# Reshaping an antibody against a bacterial GIY-YIG nuclease

A valine on a strand of the target, a bacterial GIY-YIG nuclease family protein, offered a binder both a hydrophobic side chain to lean on and a backbone open to hydrogen bonding. The starting antibody Fv covered this valine and spread over neighbouring strands, helices and the C-terminal tail.

Target sequence: MSDWTVYIIRCSDDSYYTGITTDVERRFEQHLSGKGAKYFYGRSPVEVVYTEYCENRSLASRREAQIKGLDRAQKIRLFSLPS

Starting Fv: VH: QVQLQQSDAELVKPGASVKISCKASGYTFILYAIHWAKQKPEQGLEWIGYIAPYSGAAKYNEKFKGKATLTADKSSSTAYMQLNSLTSEDSAVYFCKRKNIDHWGQGTTLTVSS VL: DIQMTQSPASLSVSVGETVTITCRASENIDALLAWYQQKQGKSPQLLVYAASYLEDGVPSRFSGSGSGTQYSLKINSLQSEDFGSYYCQHSFNLLLTFGGGTRLEIK

Co-folded model of the target and the binder:
């Protein structure tokens, strides 16, 4: 079974990108090289600020949607906690 | 167990350059920026800048542009800070740090003396 | 750049007293603020993160509060081991900015 991770990336314009993947390092590289999400066409990834393990893709997708629905203060609280 | 291990104290003459290292372990190096800070004796901390290790992109506090150069070596999981044209004002303890969690290097003392 | 103004710069107090240290940011930092304690010759040690969350192992006499541009660190019933320097630090954007520090001296 593949492990799924929900992640948040801080971007060069101080925005935050939420996504899911089975390999955060590979996905980060894809975003940086222009082979990832279109969100990164005008900005670059700087660092990962949050990761959360999910048992499967369906749970990861639901969690991703929940996180995308958070306002800025709620996201800050989420990714300000120790890993 | 995230660790940031910095290089040893340096004693150098004015006008020289120095390269301070920060070796990271216990995490995926390329996914996190490394920040650098300067602390003169009995004074506060000054942010110097950060390095994004995978891309090699760096950002600097304007006060340190031309003084500091930040780099990273992905293969050794090591960040570097080079300080140029040293003067007595550069004598300080220098720290490396990850921004989002409490992991500081132990500090590197630089003494610039004639 | 977001500027941090920390006060007071120094404080001389007795064991058992209550101390409050403040940081004001020039812009909203969304509670992305940490408090550090630094003993002479050592690296700073995290006390509080995200404005109000206490780091594991930090005594409950420490507490953080604030939102927007104003933040405080409170130390109840000061102990002799609490002397040292205290710093706030924001991480709201890609810049890492520290307050000027507070030197806490025990009478």
């Amino acid at each position: 079974m593949s492990d799924w991770t929900v992640y948040i990336i801080r971007c060069s314009d101080d925005s935050y990108y939420t996504g899911i993947t089975t390999d955060v390092e590979r996905r980060f590289e894809q975003h940086l090289s222009g082979k990832g999400a279109k969100y990164f066409y005008g900005r670059s990834p700087v660092e990962v600020v949050y990761t959360e393990y999910c048992e499967n893709r369906s749970l990861a997708s639901r969690r991703e949607a929940q996180i995308k629905g958070l306002d800025r203060a709620q996201k800050i609280r989420l990714f300000s906690l120790p890993s | 167990q995230v660790q940031l291990q910095q290089s040893d104290a340096e004693l150098v003459k004015p006008g020289a350059s120095v390269k301070i290292s920060c070796k990271a372990s216990g995490y995926t190096f390329i996914l996190y920026a490394i920040h650098w800070a300067k602390q003169k004796p009995e004074q506060g901390l000054e942010w110097i800048g950060y390095i994004a290790p995978y891309s090699g992109a760096a950002k600097y506090n304007e006060k340190f542009k031309g003084k500091a150069t930040l780099t990273a070596d992905k293969s050794s999981s090591t960040a570097y800070m080079q300080l140029n044209s040293l003067t007595s004002e550069d004598s300080a303890v220098y720290f490396c740090k990850r921004k989002n969690i409490d992991h500081w290097g132990q500090g590197t003392t630089l003494t610039v003396s004639s | 750049d977001i500027q941090m103004t920390q006060s007071p710069a120094s404080l001389s107090v007795s064991v058992g007293e209550t101390v409050t240290i403040t940081c004001r940011a020039s812009e909203n930092i969304d509670a992305l603020l940490a408090w550090y304690q630094q003993k002479q010759g050592k690296s700073p040690q995290l006390l509080v993160y995200a404005a109000s969350y206490l780091e594991d192992g930090v005594p409950s006499r420490f507490s953080g509060s604030g939102s927007g541009t104003q933040y405080s660190l409170k130390i109840n019933s000061l102990q002799s081991e609490d002397f040292g320097s205290y710093y706030c630090q924001h991480s709201f954007n890609l810049l890492l900015t520290f307050g000027g520090g507070t030197r806490l001296e025990i009478k």

All structures and binding outcomes here were predicted by computer, not measured. Antibody residues carry H: for the heavy chain or L: for the light chain and are numbered sequentially along each; target residues have no prefix. Each round began from the best design so far, and only replacements described as kept were carried forward.

## Round 1: L:Y53F

L:Y53, in CDR-L2, rested against L81 in the target's tail, and phenylalanine removed its hydroxyl. Predicted affinity stayed about the same. The new ring made no lasting contact, and L:D30 let go of I76, suggesting that neither lost contact had contributed much.

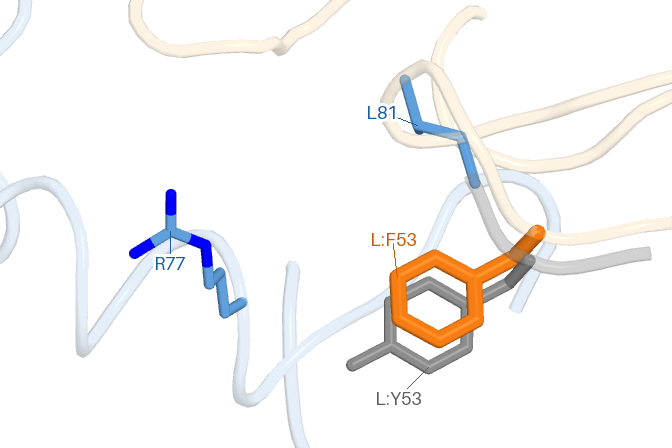
L:Y53F near R77 and L81, with the old side chain gray, the new one orange and target residues blue. Here and below, any dashes link polar atoms that lie close in one sampled model; some don't hold up in repeat predictions, and the text doesn't count them.

## Round 2: H:L31M

Methionine replaced the CDR-H1 leucine that lay against F28 and V48 and shared a backbone hydrogen bond with V48. The variant performed much like its parent in silico. H:M31 preserved those interactions and reached E25, while nearby contacts shuffled, including loss of the bond from H:A33 to E47. The site apparently tolerated another hydrophobic side chain of similar size.

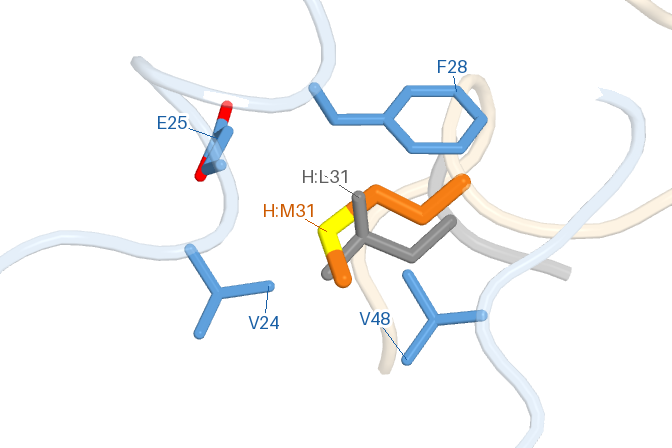
H:L31M with target residues V24, E25, F28 and V48.

## Round 3: L:Y53H

The tyrosine beside L81 was next exchanged for a smaller, more polar histidine. Again, predicted affinity hardly moved. L:H53 found no stable partner, although CDR-L1 gained contacts with A73 and R77 as other light-chain contacts lapsed. Both replacements at this position implied that its contact with L81 was dispensable.

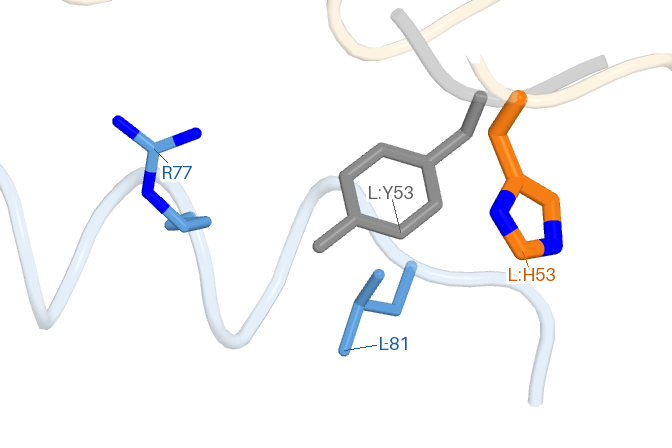
L:Y53H with target residues R77 and L81.

## Round 4: L:Y49H

The framework residue L:Y49, which lay along S80, L81 and P82, became histidine. Computed binding was essentially unchanged. Histidine touched only S80 but also hydrogen-bonded to its backbone, so a polar interaction may have offset the smaller contact surface.

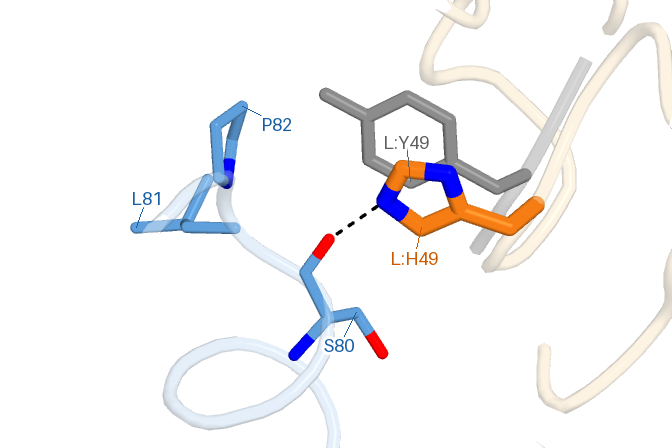
L:Y49H beside target residues S80, L81 and P82.

## Round 5: H:Y32H

In CDR-H1, histidine replaced a tyrosine that leaned on V48. Predicted affinity increased, and the replacement was kept.

H:H32 still touched V48 and now hydrogen-bonded to its backbone. Its neighbours also gained contacts, H:L31 with E25 and H:A33 with E47. A strand's exposed backbone needs partners at the right distance and angle, and the compact imidazole probably placed a nitrogen where the longer tyrosine could not place its hydroxyl.

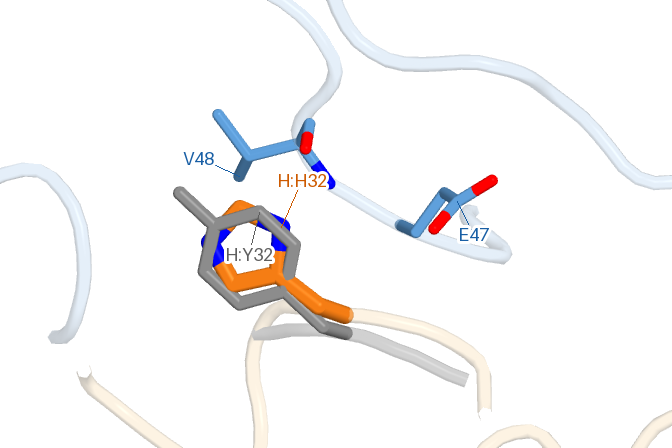
H:Y32H beside target residues E47 and V48.

## Round 6: H:H32A

Alanine then removed the ring that touched V48 and bonded to its backbone. This variant underperformed the best design so far in silico. H:A32 lost both interactions and only grazed E47. Tyrosine had supplied packing, histidine packing plus a hydrogen bond, and alanine neither, which suggested that histidine's advantage came from its interactions rather than simply from being smaller than tyrosine.

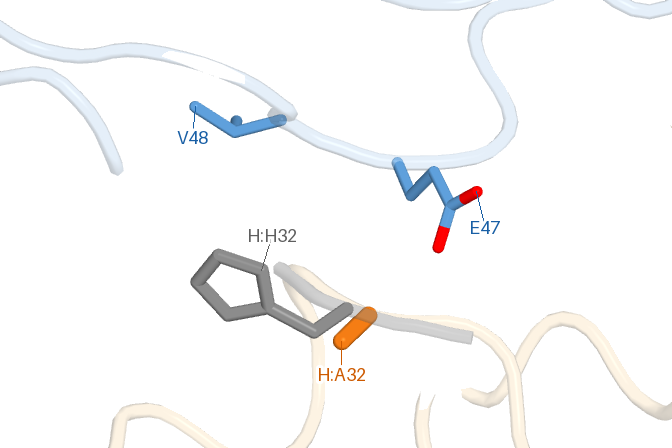
H:H32A beside target residues E47 and V48.

## Round 7: L:F92Q

Glutamine took the place of L:F92, a CDR-L3 residue whose backbone hydrogen-bonded to R72. There was little change in predicted affinity. L:Q92 merely brushed D14, Y16 and R72, so an aromatic ring seemed unnecessary here.

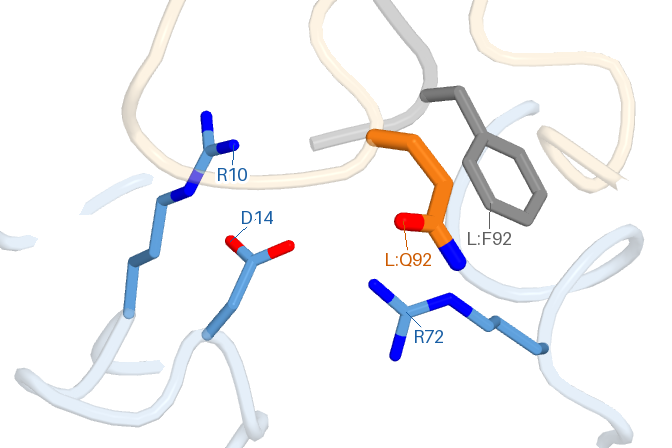
L:F92Q with target residues R10, D14 and R72.

## Round 8: H:L31R + L:N93D

Arginine replaced H:L31, which contacted E25, F28 and V48, while aspartate replaced L:N93, which only skimmed D14 and R72. Predicted affinity decreased sharply.

The complex could not be modelled reliably, so the new contacts were unknown. A charge against hydrophobic F28 and V48 could have been costly, as could an acid near D14, but the paired replacements left the cause unresolved.

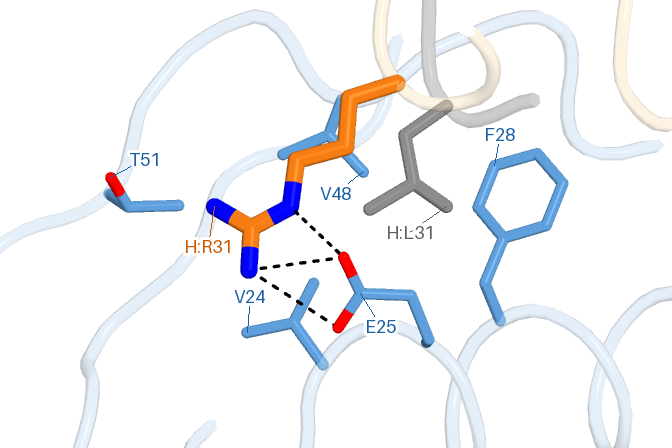
H:L31R with target residues V24, E25, F28, V48 and T51.

## Round 9: H:S55N

H:S55 in CDR-H2 sat against the target's L32 and was enlarged to asparagine. The design underperformed in silico. H:N55 touched the same leucine, so the contacts did not explain the decline. Possibly a bulkier polar group was harder to accommodate beside a hydrophobic side chain.

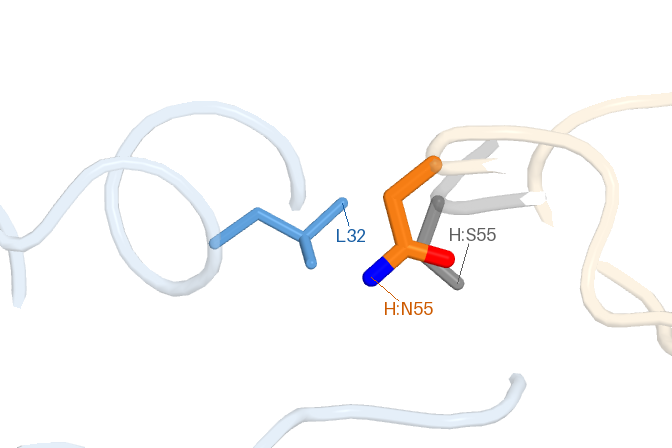
H:S55N beside the target's L32.

## Round 10: L:E55L

Leucine replaced a CDR-L2 glutamate that had no consistent contact with the target. The variant outperformed the best design so far in silico and was kept.

L:L55 settled against P82 in the tail. Proline's ring presents a nonpolar surface, which leucine can cover without the cost of stripping water from a carboxylate. That better match probably turned an idle position into a useful one.

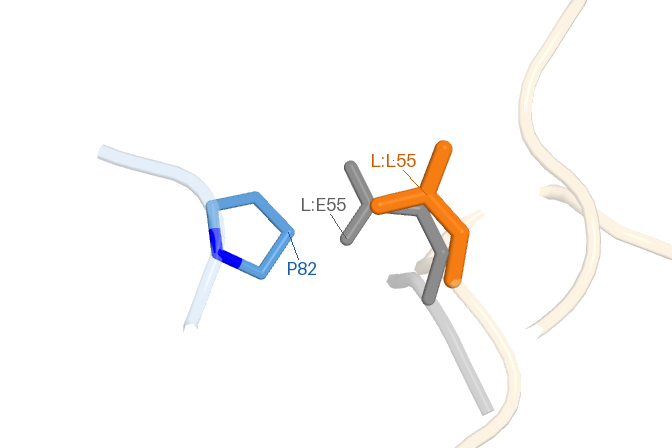
L:E55L beside target residue P82.

## Round 11: H:Y54H

H:Y54 in CDR-H2 spanned the target's helical residues F28, E29 and L32 before it became histidine. Predicted affinity held about level. The smaller ring retained F28 and L32 but lost E29, hinting that the hydrophobic part of this patch mattered more.

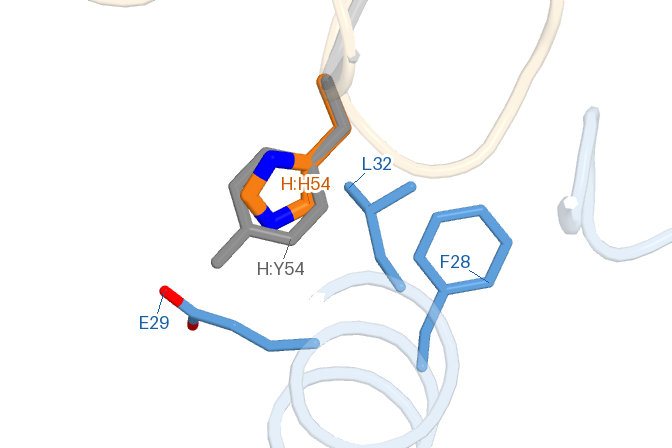
H:Y54H with target residues F28, E29 and L32.

## Round 12: L:L94S

In CDR-L3, serine replaced a leucine that touched R10 and S12 and bonded to D14 through its backbone. An increase in predicted affinity followed, and the serine was kept.

L:S94 gave up S12, stayed against R10 and formed a side-chain hydrogen bond to D14. Elsewhere, L:L32 gained contact with A73. A small hydroxyl group likely suited these charged surroundings better than leucine's hydrocarbon branch.

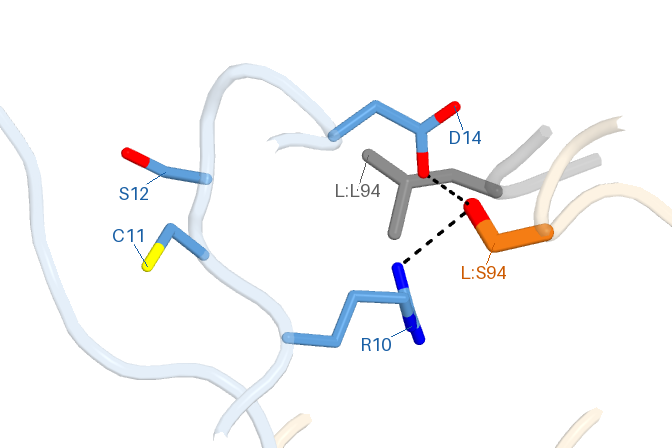
L:L94S with target residues R10, C11, S12 and D14.

## Round 13: H:Y50V + L:S91V

Valines replaced both H:Y50, which lay against R10 and V46, and L:S91, which lightly touched I76 and S80. The pair underperformed by a wide margin in silico.

Neither valine held a contact, and CDR-H2 also lost the contacts of H:A52 with V46 and H:S55 with the target's L32. Removing the large tyrosine may have loosened that whole loop, although harm from the light-chain replacement could not be excluded.

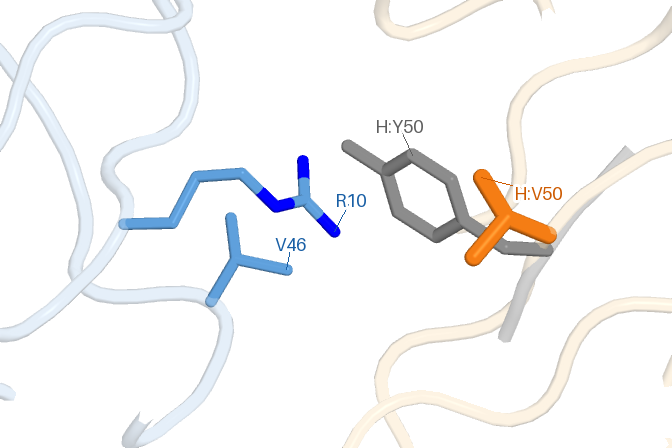
H:Y50V with target residues R10 and V46.

## Round 14: H:I30V + H:H103L

H:I30, which rested on E25, was shortened to valine, and H:H103 in CDR-H3, which grazed S83, became leucine. Predicted affinity increased, and both replacements were kept.

H:V30 now only skimmed E25, and H:L103 had no stable target partner, so direct contacts offered no explanation. An effect on loop shape was conceivable, but neither replacement could be credited alone.

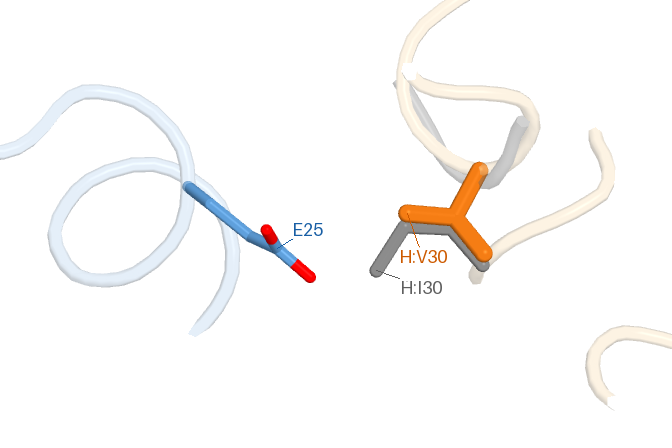
H:I30V beside target residue E25.

## Round 15: H:A52Y + H:N100W

Large aromatic residues replaced H:A52, which touched V46, and H:N100 in CDR-H3, which touched F79. The result was a steep decrease in predicted affinity.

H:Y52 retained V46 and hydrogen-bonded to R10, while H:W100 bonded to E47 and lay against V49 and F79. Further contacts appeared with E29 and R77. However, H:Y50 lost R10 and V46, and H:S55 lost the target's L32. The same losses had occurred in round 13, suggesting that added bulk had displaced interactions worth more than those it created. Which replacement was responsible remained unknown.

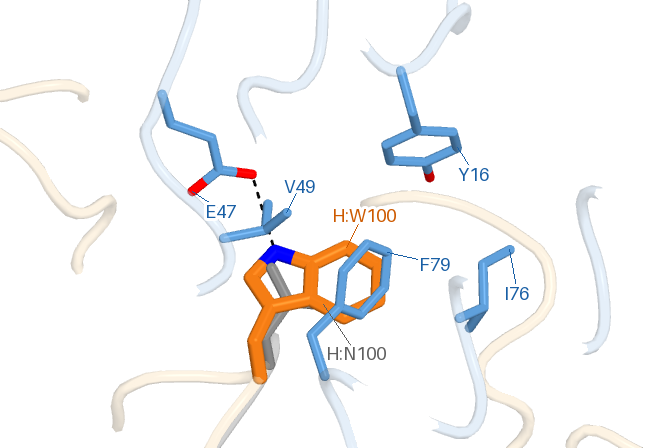
H:N100W with target residues Y16, E47, V49, I76 and F79.

## The resulting design: H:I30V + H:Y32H + H:H103L + L:E55L + L:L94S

The best design overall came from round 14. It far outperformed the starting Fv in silico, and its interface was predicted with confidence.

Final Fv: VH: QVQLQQSDAELVKPGASVKISCKASGYTFVLHAIHWAKQKPEQGLEWIGYIAPYSGAAKYNEKFKGKATLTADKSSSTAYMQLNSLTSEDSAVYFCKRKNIDLWGQGTTLTVSS VL: DIQMTQSPASLSVSVGETVTITCRASENIDALLAWYQQKQGKSPQLLVYAASYLLDGVPSRFSGSGSGTQYSLKINSLQSEDFGSYYCQHSFNSLLTFGGGTRLEIK

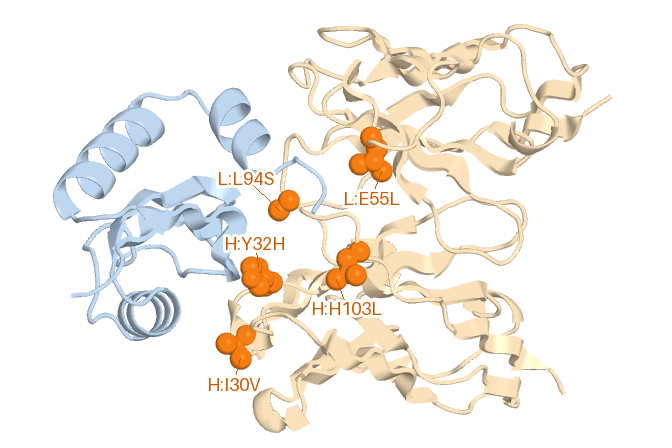
The whole final complex, with the target pale blue, the binder pale orange and side chains that differ from the start as orange spheres.

## What this target wanted from a binder

Along the V46–V48 strand, the predictions favored close packing combined with hydrogen bonds. That meant a hydrophobic leucine or methionine at H:31 against F28 and V48, histidine at H:32 to reach the V48 backbone, and H:A33 beside E47. In CDR-H2, they favored retaining the large H:Y50 against R10 and V46, the small H:A52 and H:S55, and a ring at H:54 over the helix.

On the light chain, the predictions favored matching the local chemistry: nonpolar leucine at L:55, joining L:L46 and L:Y49 around P82, and small, polar serine at L:94, which hydrogen-bonded to both R10 and D14 in the final model. L:49, L:53 and L:92 tolerated the replacements tried.

The predictions argued against alanine at H:32 and asparagine at H:55. On the less certain evidence of paired replacements, they also argued against new charges at H:31 and L:93, and against removing H:Y50 or adding bulk that displaced it, even in exchange for new contacts.